# Mutations at the interface of a nanobody and an Arenimonas cupin protein

The starting design is a 119-residue nanobody (VHH) with no reliably predicted position on its target, an (S)-ureidoglycine aminohydrolase cupin domain-containing protein from Arenimonas. All structures and binding changes described here are computed by a model that assesses predicted interfaces; none is measured.

Target sequence, possibly one domain of the protein: MSSPHVISLPVAVAHEESPVAADRVLSGEPVQSTWLEYADEGSGFYVGRWRCTPGKWRIAYTEQEYCLVLSGTSVLTAEDGTALTVRAGDAFVIPAGFRGTWEVLETTTKRFVIHEPAGGG

Starting nanobody: DVQLVESGGGLVQAGGSLRLSCAASGFTISATLMYWGRQAPGKGREWVSGIGTNDGSAAYASSVKGRFTISRDNAKNTLYLQMNNLKPEDTALYYCARRSFNPGSSRYWGQGTQVTVSS

Backbone model:
Amino acid sequence: MSSPHVISLPVAVAHEESPVAADRVLSGEPVQSTWLEYADEGSGFYVGRWRCTPGKWRIAYTEQEYCLVLSGTSVLTAEDGTALTVRAGDAFVIPAGFRGTWEVLETTTKRFVIHEPAGGG
Amino acid sequence: DVQLVESGGGLVQAGGSLRLSCAASGFTISATLMYWGRQAPGKGREWVSGIGTNDGSAAYASSVKGRFTISRDNAKNTLYLQMNNLKPEDTALYYCARRSFNPGSSRYWGQGTQVTVSS
């Protein structure tokens, strides 16, 4: 079996745009866009870009996610009220099990890496 | 509106075959990552197989590899799971899903179709 090739980014495998579901929205009318650039379903490894317009909504994570903010301003707030403000150049990790809110103050674009072992869901 | 409707389940003897279908509406399945999952009685959900967007490359859980084949028909906007050499431990509610990578987004799930494999 020959080894795989290195993949240069950005590329687009799939693009999805959708408003955040109304039952999770706390304010605004956030609209999300995702560009999936690499996906390995067997290992649960995904790489892409994401963009969202201003708004605030509830989030809950079953996966681990690395994020690098490319532009904009967002605030992630945990259930206990602990808040993290992120801007262009900031990187952070959302651990599995995180529950809280995401607020986009200025349209935010990020690069993400997600790991979710097979059977997540 | 996004909808996923599974069909093709039923009762089958061990060693038999079934083909499940998942009819999608409200989005184009070739433009998103799609997968089959299953849930056996009293157990959590288990990922079974997924299919990518570009070349249709497929991945399988080790428990089904070599026996199950995922595919799609883009013209019919329909996802399939061909299940061969079925075993009693394959008994489960099978559902298809659209994987979303939006923060805190719900995955879109079908209602599921029951597969029961008798020994």
């Amino acid at each position: 079996m020959s080894s795989p090739h290195v993949i240069s980014l950005p590329v687009a495998v799939a693009h999805e745009e959708s408003p955040v579901a109304a039952d999770r929205v706390l304010s605004g009318e956030p609209v999300q866009s995702t560009w999936l650039e690499y996906a390995d379903e067997g290992s649960g490894f995904y790489v892409g870009r994401w963009r969202c317009t201003p708004g605030k909504w509830r989030i809950a994570y079953t996966e681990q996610e690395y994020c690098l903010v490319l532009s904009g301003t967002s605030v992630l707030t945990a259930e206990d009220g602990t808040a993290l403000t992120v801007r262009a150049g900031d990187a952070f990790v959302i651990p599995a099990g995180f529950r809280g809110t995401w607020e986009v103050l200025e349209t935010t674009t990020k690069r993400f890496v997600i790991h979710e072992p097979a059977g997540g869901g | 509106d996004v909808q996923l409707v599974e069909s093709g389940g039923g009762l089958v003897q061990a060693g038999g075959s079934l083909r499940l279908s998942c009819a999608a509406s409200g989005f184009t399945i070739s433009a998103t990552l799609m997968y089959w999952g299953r849930q056996a009685p009293g157990k959590g959900r288990e990922w079974v197989s997924g299919i990518g967007t570009n070349d249709g490359s497929a991945a399988y859980a080790s428990s089904v590899k070599g026996r199950f084949t995922i595919s799609r028909d883009n013209a019919k906007n329909t996802l399939y799971l061909q299940m061969n050499n079925l075993k009693p431990e394959d008994t489960a509610l099978y559902y298809c899903a659209r994987r979303s990578f939006n923060p805190g987004s719900s995955r879109y799930w079908g209602q599921g179709t029951q597969v029961t494999v008798s020994s």

Residues are numbered sequentially along each chain, without an antibody numbering scheme. Each mutant is made from, and compared with, the running best, initially the starting design.

## The CDR3 loop

The binder mutations Pro103→Phe and Gly104→Ile together give a poorer predicted binder. They put bulky hydrophobic side chains in place of two residues that often shape turns. Neither design is placed with confidence, so contacts cannot explain the decline.

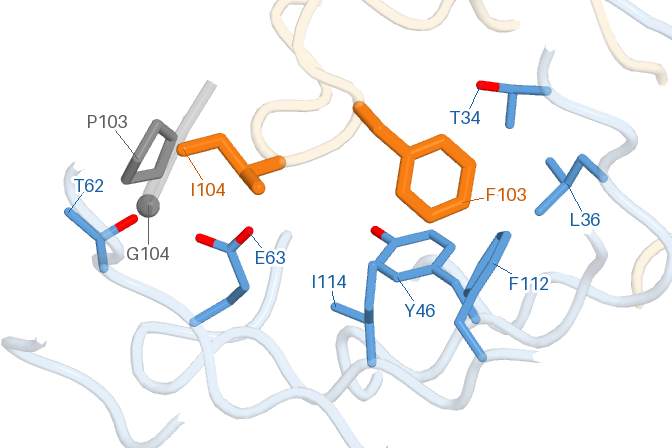
Pro103→Phe and Gly104→Ile near target Leu36, Tyr46 and Phe112, with the old binder laid onto the new pose, old side chains in gray, new ones in orange and target residues in blue. These views use one predicted model apiece and draw its polar contacts as dashes; some don't hold up in repeat predictions, and the text doesn't count them.

The Ser105→Gly mutant scores about level with the starting design and is not kept. Removing this small polar side chain leaves the binder's placement just as uncertain.

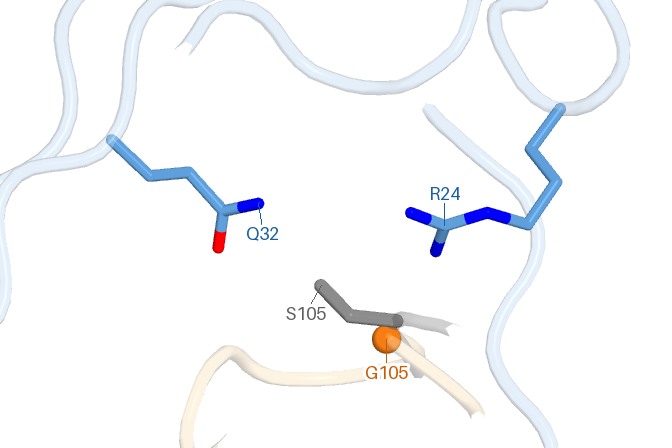
Ser105→Gly, with target Arg24 and Gln32.

Combining Phe101→Arg with Arg107→Leu gives a mutant that scores below the running best. The loop loses an aromatic ring, and a positive charge moves along it, but there is no dependable pose in which to interpret either change.

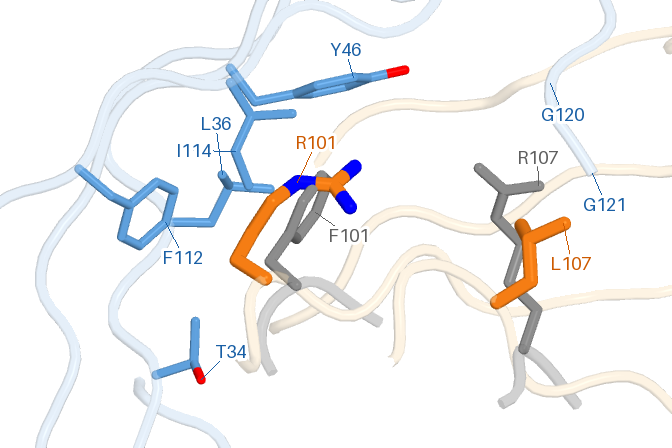
Phe101→Arg and Arg107→Leu, with target Leu36, Tyr46, Phe112 and Gly121.

The triple mutant Arg98→Gly, Phe101→Trp and Asn102→Leu is also a poorer predicted binder. This more hydrophobic CDR3 still finds no settled position, and the starting design remains the running best.

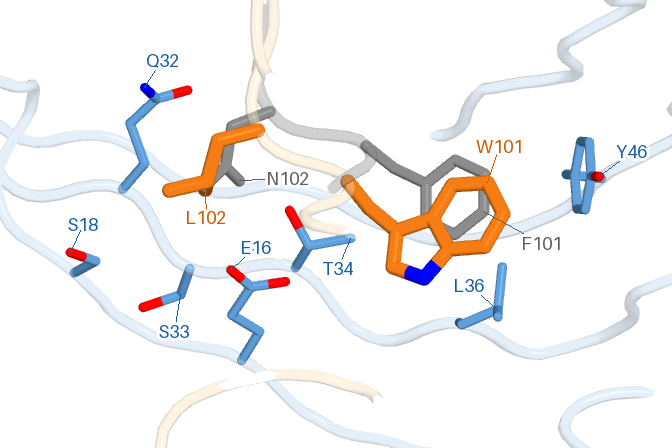
Phe101→Trp and Asn102→Leu, with target Glu16, Gln32, Thr34 and Tyr46.

## CDR1 and the CDR3 segment near target Arg24

With Leu33→Ser in CDR1 and Ser106→Lys in CDR3, the mutant scores far above the starting design and becomes the running best. The binder now has a defined pose, in which its Ser33 hydrogen-bonds to target Glu41. A small hydroxyl plausibly suits that carboxylate better than leucine does. Binder Lys106 lies near target Arg24, a pairing of positive charges with no evident benefit. The contacts therefore point toward Ser33, although neither mutation is tested alone.

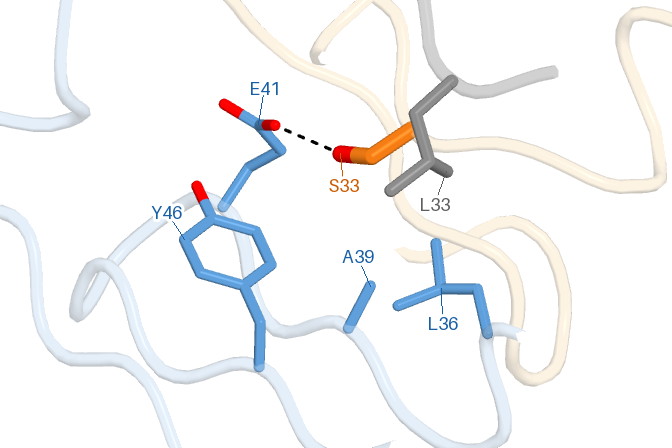
Leu33→Ser, with target Leu36, Ala39, Glu41 and Tyr46.

On this background, Ser105→Gly yields a better predicted binder and is carried forward. The serine only grazes target Gln32, the glycine only grazes target Arg24, and binder Pro103 loses its packing against target Tyr61, so the contacts do not account for the gain. Glycine's backbone freedom may help once the loop has a site to fit, which would explain why the same mutation makes no clear difference in the starting design.

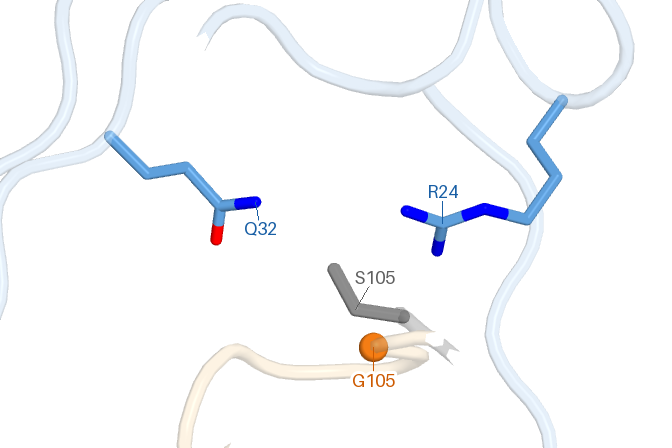
Ser105→Gly, shown alongside target Arg24 and Gln32.

The pair Gly104→Ile and Arg107→Glu scores far below the running best. Before mutation, the backbone of binder Gly104 hydrogen-bonds to target Arg24. Binder Arg107 forms a salt bridge with target Glu116, and also rests against target Gly121 and hydrogen-bonds to its backbone. The mutant can no longer be placed reliably. A branched isoleucine may distort the loop, and glutamate may be repelled by Glu116, but the two effects cannot be separated.

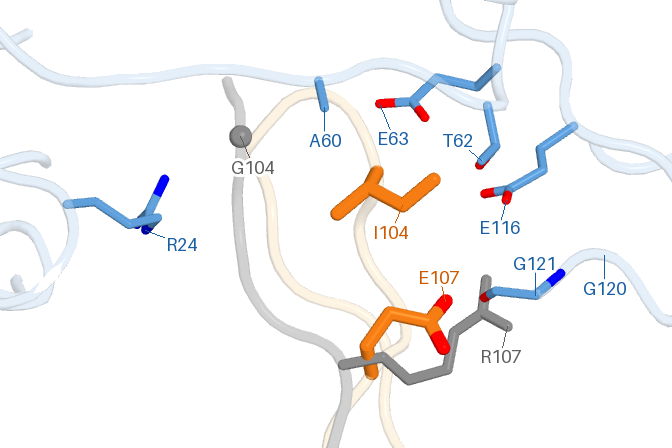
Gly104→Ile and Arg107→Glu, with the mutant laid onto the earlier design's pose beside target Arg24, Glu63, Glu116 and Gly121.

## CDR2 and CDR3 against the target's strands

Thr53→Leu in CDR2, together with Asn102→Gly and Arg107→Tyr in CDR3, produces a better predicted binder, and all three mutations are kept. Binder Thr53 packs against target Leu36 alone, whereas the longer Leu53 extends along the strand to Glu37 and Tyr38. Binder Asn102 lies against target Gln32 and hydrogen-bonds to Thr34; its replacement merely brushes these residues and Trp50. Binder Tyr107 still touches target Gly121 but lacks the arginine's hydrogen bond and salt bridge.

Other contacts shift as well. Binder Tyr35 gains packing and a hydrogen bond with target Glu41, and binder Ser100 gains a hydrogen bond to target Gln32, while binder Arg99 loses its contacts with target Glu41 and Tyr46. The broader packing and new hydrogen bonds may outweigh the losses, though no single mutation can be credited.

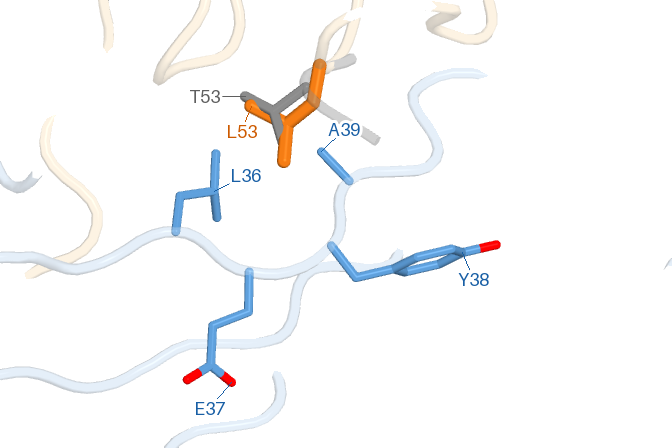
Thr53→Leu, with target Leu36, Glu37, Tyr38 and Ala39.

The single mutation Phe101→Val makes a far poorer predicted binder. In the running best, the phenylalanine ring sits on a hydrophobic patch formed by target Leu36, Tyr46, Phe112 and Ile114. With valine, the pose becomes uncertain. Because valine is also nonpolar, the likely requirement is a side chain large and flat enough to span this patch.

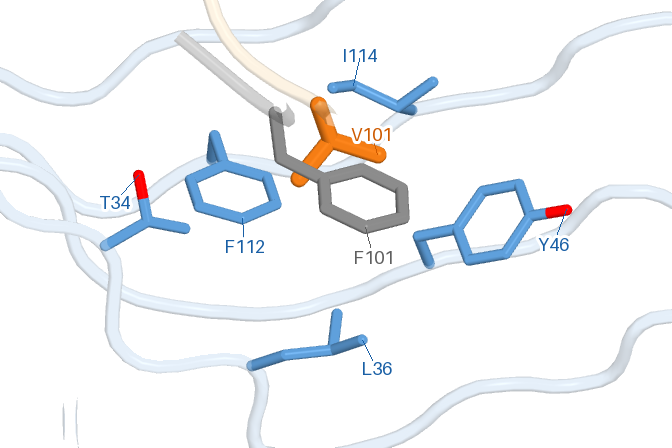
Phe101→Val, with target Thr34, Leu36, Tyr46, Phe112 and Ile114.

A mutant carrying Thr32→Val in CDR1 and Pro103→Gln in CDR3 scores far below the running best. Binder Val32 packs against target Glu16, which the threonine only skims. The larger change is at binder Pro103, which nestles against target Trp50, Trp57, Trp102 and Lys110 and makes a backbone hydrogen bond to Trp57. Glutamine keeps only the Trp50 packing, and its backbone bonds to target Arg24 instead. Binder Ser100 and Gly104 lose their hydrogen bonds, although binder Phe101 gains one from its backbone to target Thr34. Proline's compact ring probably fits the tryptophan cluster better than a flexible polar chain, but Val32 may share responsibility.

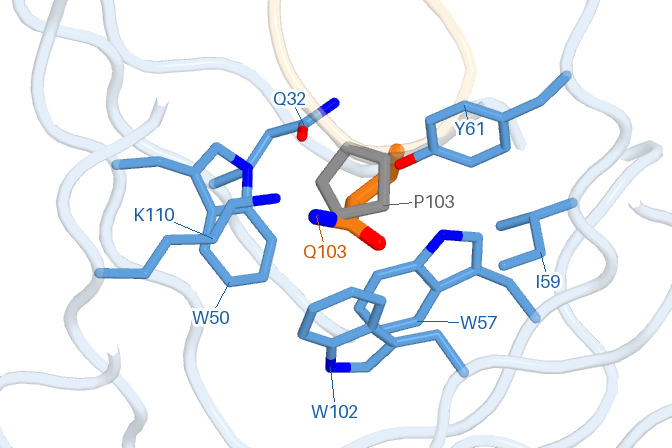
Pro103→Gln, with target Trp50, Trp57, Trp102 and Lys110.

## CDR2 and the region around target Glu41

Ser57→Asp in CDR2 and Ser100→Asp in CDR3 give a mutant that scores above the running best and replaces it. Binder Asp57 preserves the serine's hydrogen bond to the backbone of target Glu41 and adds packing against Asp40 and Glu41. Binder Asp100 likewise preserves the hydrogen bond to target Gln32. The gain is not easily explained, since Asp57 brings a negative charge close to acidic residues. The added packing, or a charged acceptor for Gln32, may compensate.

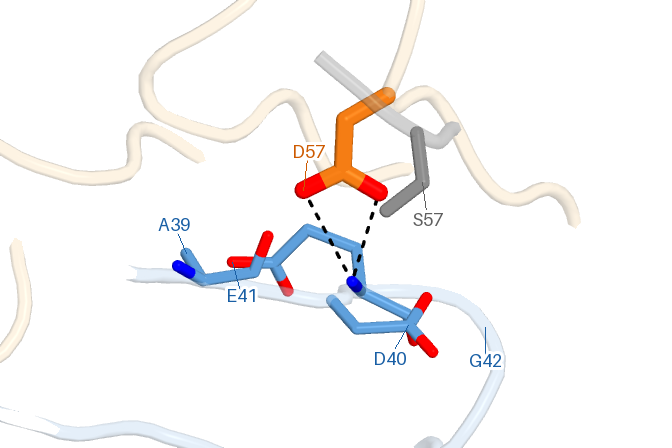
Ser57→Asp, with target Ala39, Asp40, Glu41 and Gly42.

Introducing Leu53→Tyr and Ala59→Tyr into CDR2 results in a much poorer predicted binder. Binder Tyr53 contacts target Val13 and Leu36 and hydrogen-bonds to the Leu36 backbone, but gives up leucine's packing against Glu37 and Tyr38. Binder Ala59 rests against target Glu41, whereas Tyr59 finds no consistent partner. Binder Ala31 also parts from target Ala14, and binder Asp57 from target Asp40. These changes suggest that the large rings shift the binder away from a closer fit.

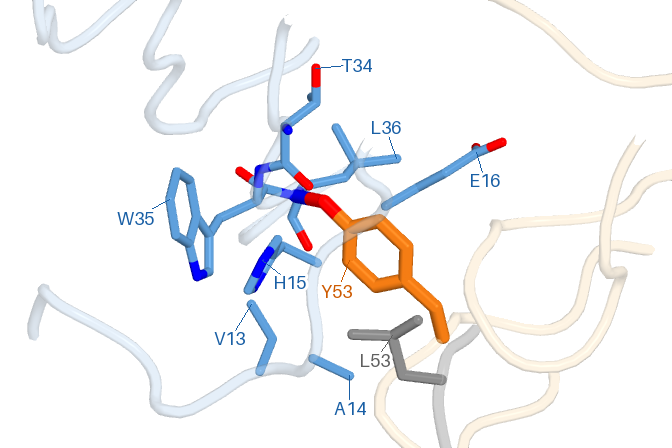
Leu53→Tyr, with the old binder laid onto the new pose beside target Val13, Ala14, Glu16 and Leu36.

## Polar contacts across the three CDRs

The CDR3 combination Arg98→Ala, Gly104→Gln and Tyr107→Asn scores far below the running best. Alanine cannot make the salt bridge that binder Arg98 forms with target Glu16, and glutamine may disturb the backbone geometry that lets binder Gly104 reach target Arg24. Binder Tyr107 has no persistent contact at this stage, making it a less obvious cause. The mutant lacks a trustworthy pose in which to check these inferences.

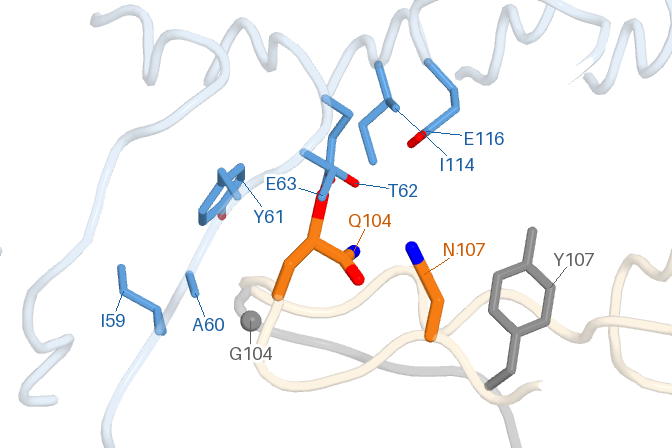
Gly104→Gln and Tyr107→Asn, with target Ile59, Tyr61, Glu63 and Glu116.

With Gly104→Lys and Tyr107→Thr, the nanobody is again a far poorer predicted binder. Its placement becomes uncertain even though binder Arg98 is retained. Lysine adds bulk and positive charge where the glycine backbone meets target Arg24. A need for glycine would fit the declines seen with isoleucine and glutamine too, although the threonine may contribute.

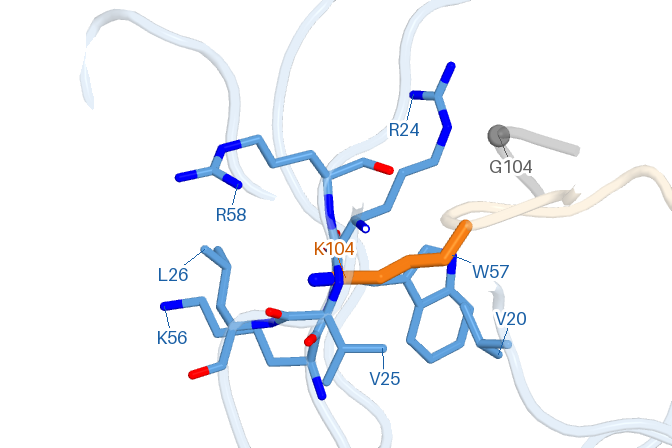
Gly104→Lys, with the mutant laid onto the earlier design's pose beside target Val20, Arg24, Trp57 and Arg58.

Pairing Ser33→Asp in CDR1 with Asp57→Tyr in CDR2 leaves the mutant scoring far below the running best. Both original residues hydrogen-bond to target Glu41, and without them no clear pose emerges. Binder Asp33 would confront that carboxylate with another, while Tyr57 may be too large for the site beside target Asp40. The like charge tolerated at binder position 57 may thus be unsuitable at position 33.

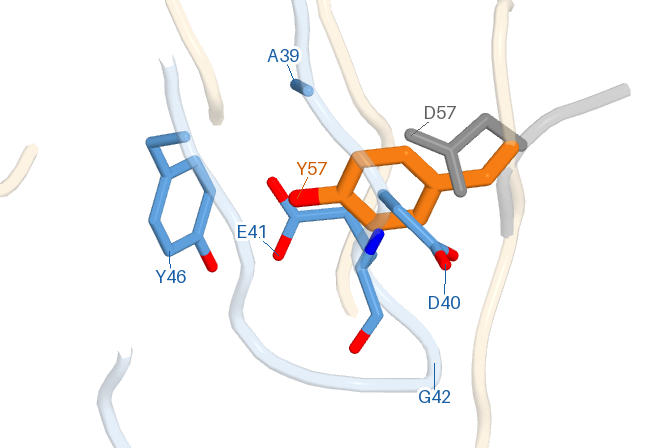
Asp57→Tyr, with the mutant laid onto the earlier design's pose beside target Asp40, Glu41 and Tyr46.

Gly52→Asn in CDR2, with Arg98→Lys and Gly104→Tyr in CDR3, gives a much poorer predicted binder. In the running best, binder Gly52 lightly touches target Ala39 and Glu41, binder Arg98 pairs with target Glu16, and binder Gly104 bonds to target Arg24. The mutant cannot be positioned with confidence. Lysine conserves the charge but may alter the salt bridge's geometry, and a side chain at either glycine could crowd the interface.

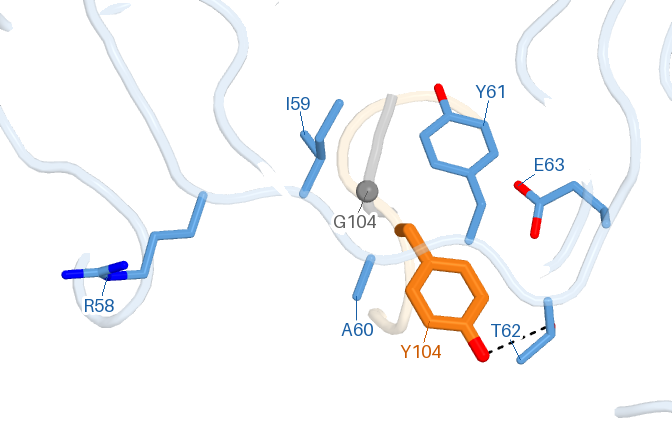
Gly104→Tyr, with target Arg58, Ile59, Tyr61 and Glu63.

## The interface as a whole

The overall best design carries Leu33→Ser, Thr53→Leu, Ser57→Asp, Ser100→Asp, Asn102→Gly, Ser105→Gly, Ser106→Lys and Arg107→Tyr. It scores far above the starting design and has a confidently predicted interface.

Final nanobody: DVQLVESGGGLVQAGGSLRLSCAASGFTISATSMYWGRQAPGKGREWVSGIGLNDGDAAYASSVKGRFTISRDNAKNTLYLQMNNLKPEDTALYYCARRDFGPGGKYYWGQGTQVTVSS

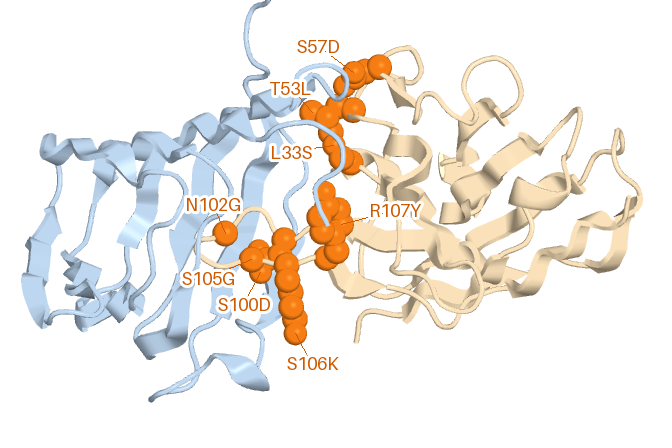
The whole final complex, with the target in pale blue, the binder in pale orange and side chains that differ from the start as orange spheres.

The predictions favor a CDR3 that covers two hydrophobic sites. Binder Phe101 lies on target Leu36, Tyr46 and Phe112, and the case for its large ring is supported by a single mutation. Binder Pro103 fits among target Trp50, Trp57 and Trp102, followed by Gly104, whose backbone bonds to target Arg24. Every mutant that replaces this glycine scores below its parent, though always with other mutations present. Charged side chains surround these sites: binder Arg98, Arg99 and Lys106 form salt bridges with target Glu16, Glu116 and Asp23, respectively, and binder Asp100 hydrogen-bonds to target Gln32. Glycine is also favored at binder position 105 once the pose is established.

In CDR1 and CDR2, the predictions favor neutral hydroxyl partners for target Glu41, supplied by binder Ser33 and Tyr35, with the compact Asp57 and Ala59 alongside. A medium-sized aliphatic residue at binder position 53 suits the target strand from Leu36 to Tyr38. Subject to the limits of combined mutations, they argue against shrinking binder Phe101, replacing Pro103 or Gly104, placing an acid at position 33 or 107, and adding bulky aromatic residues to CDR2.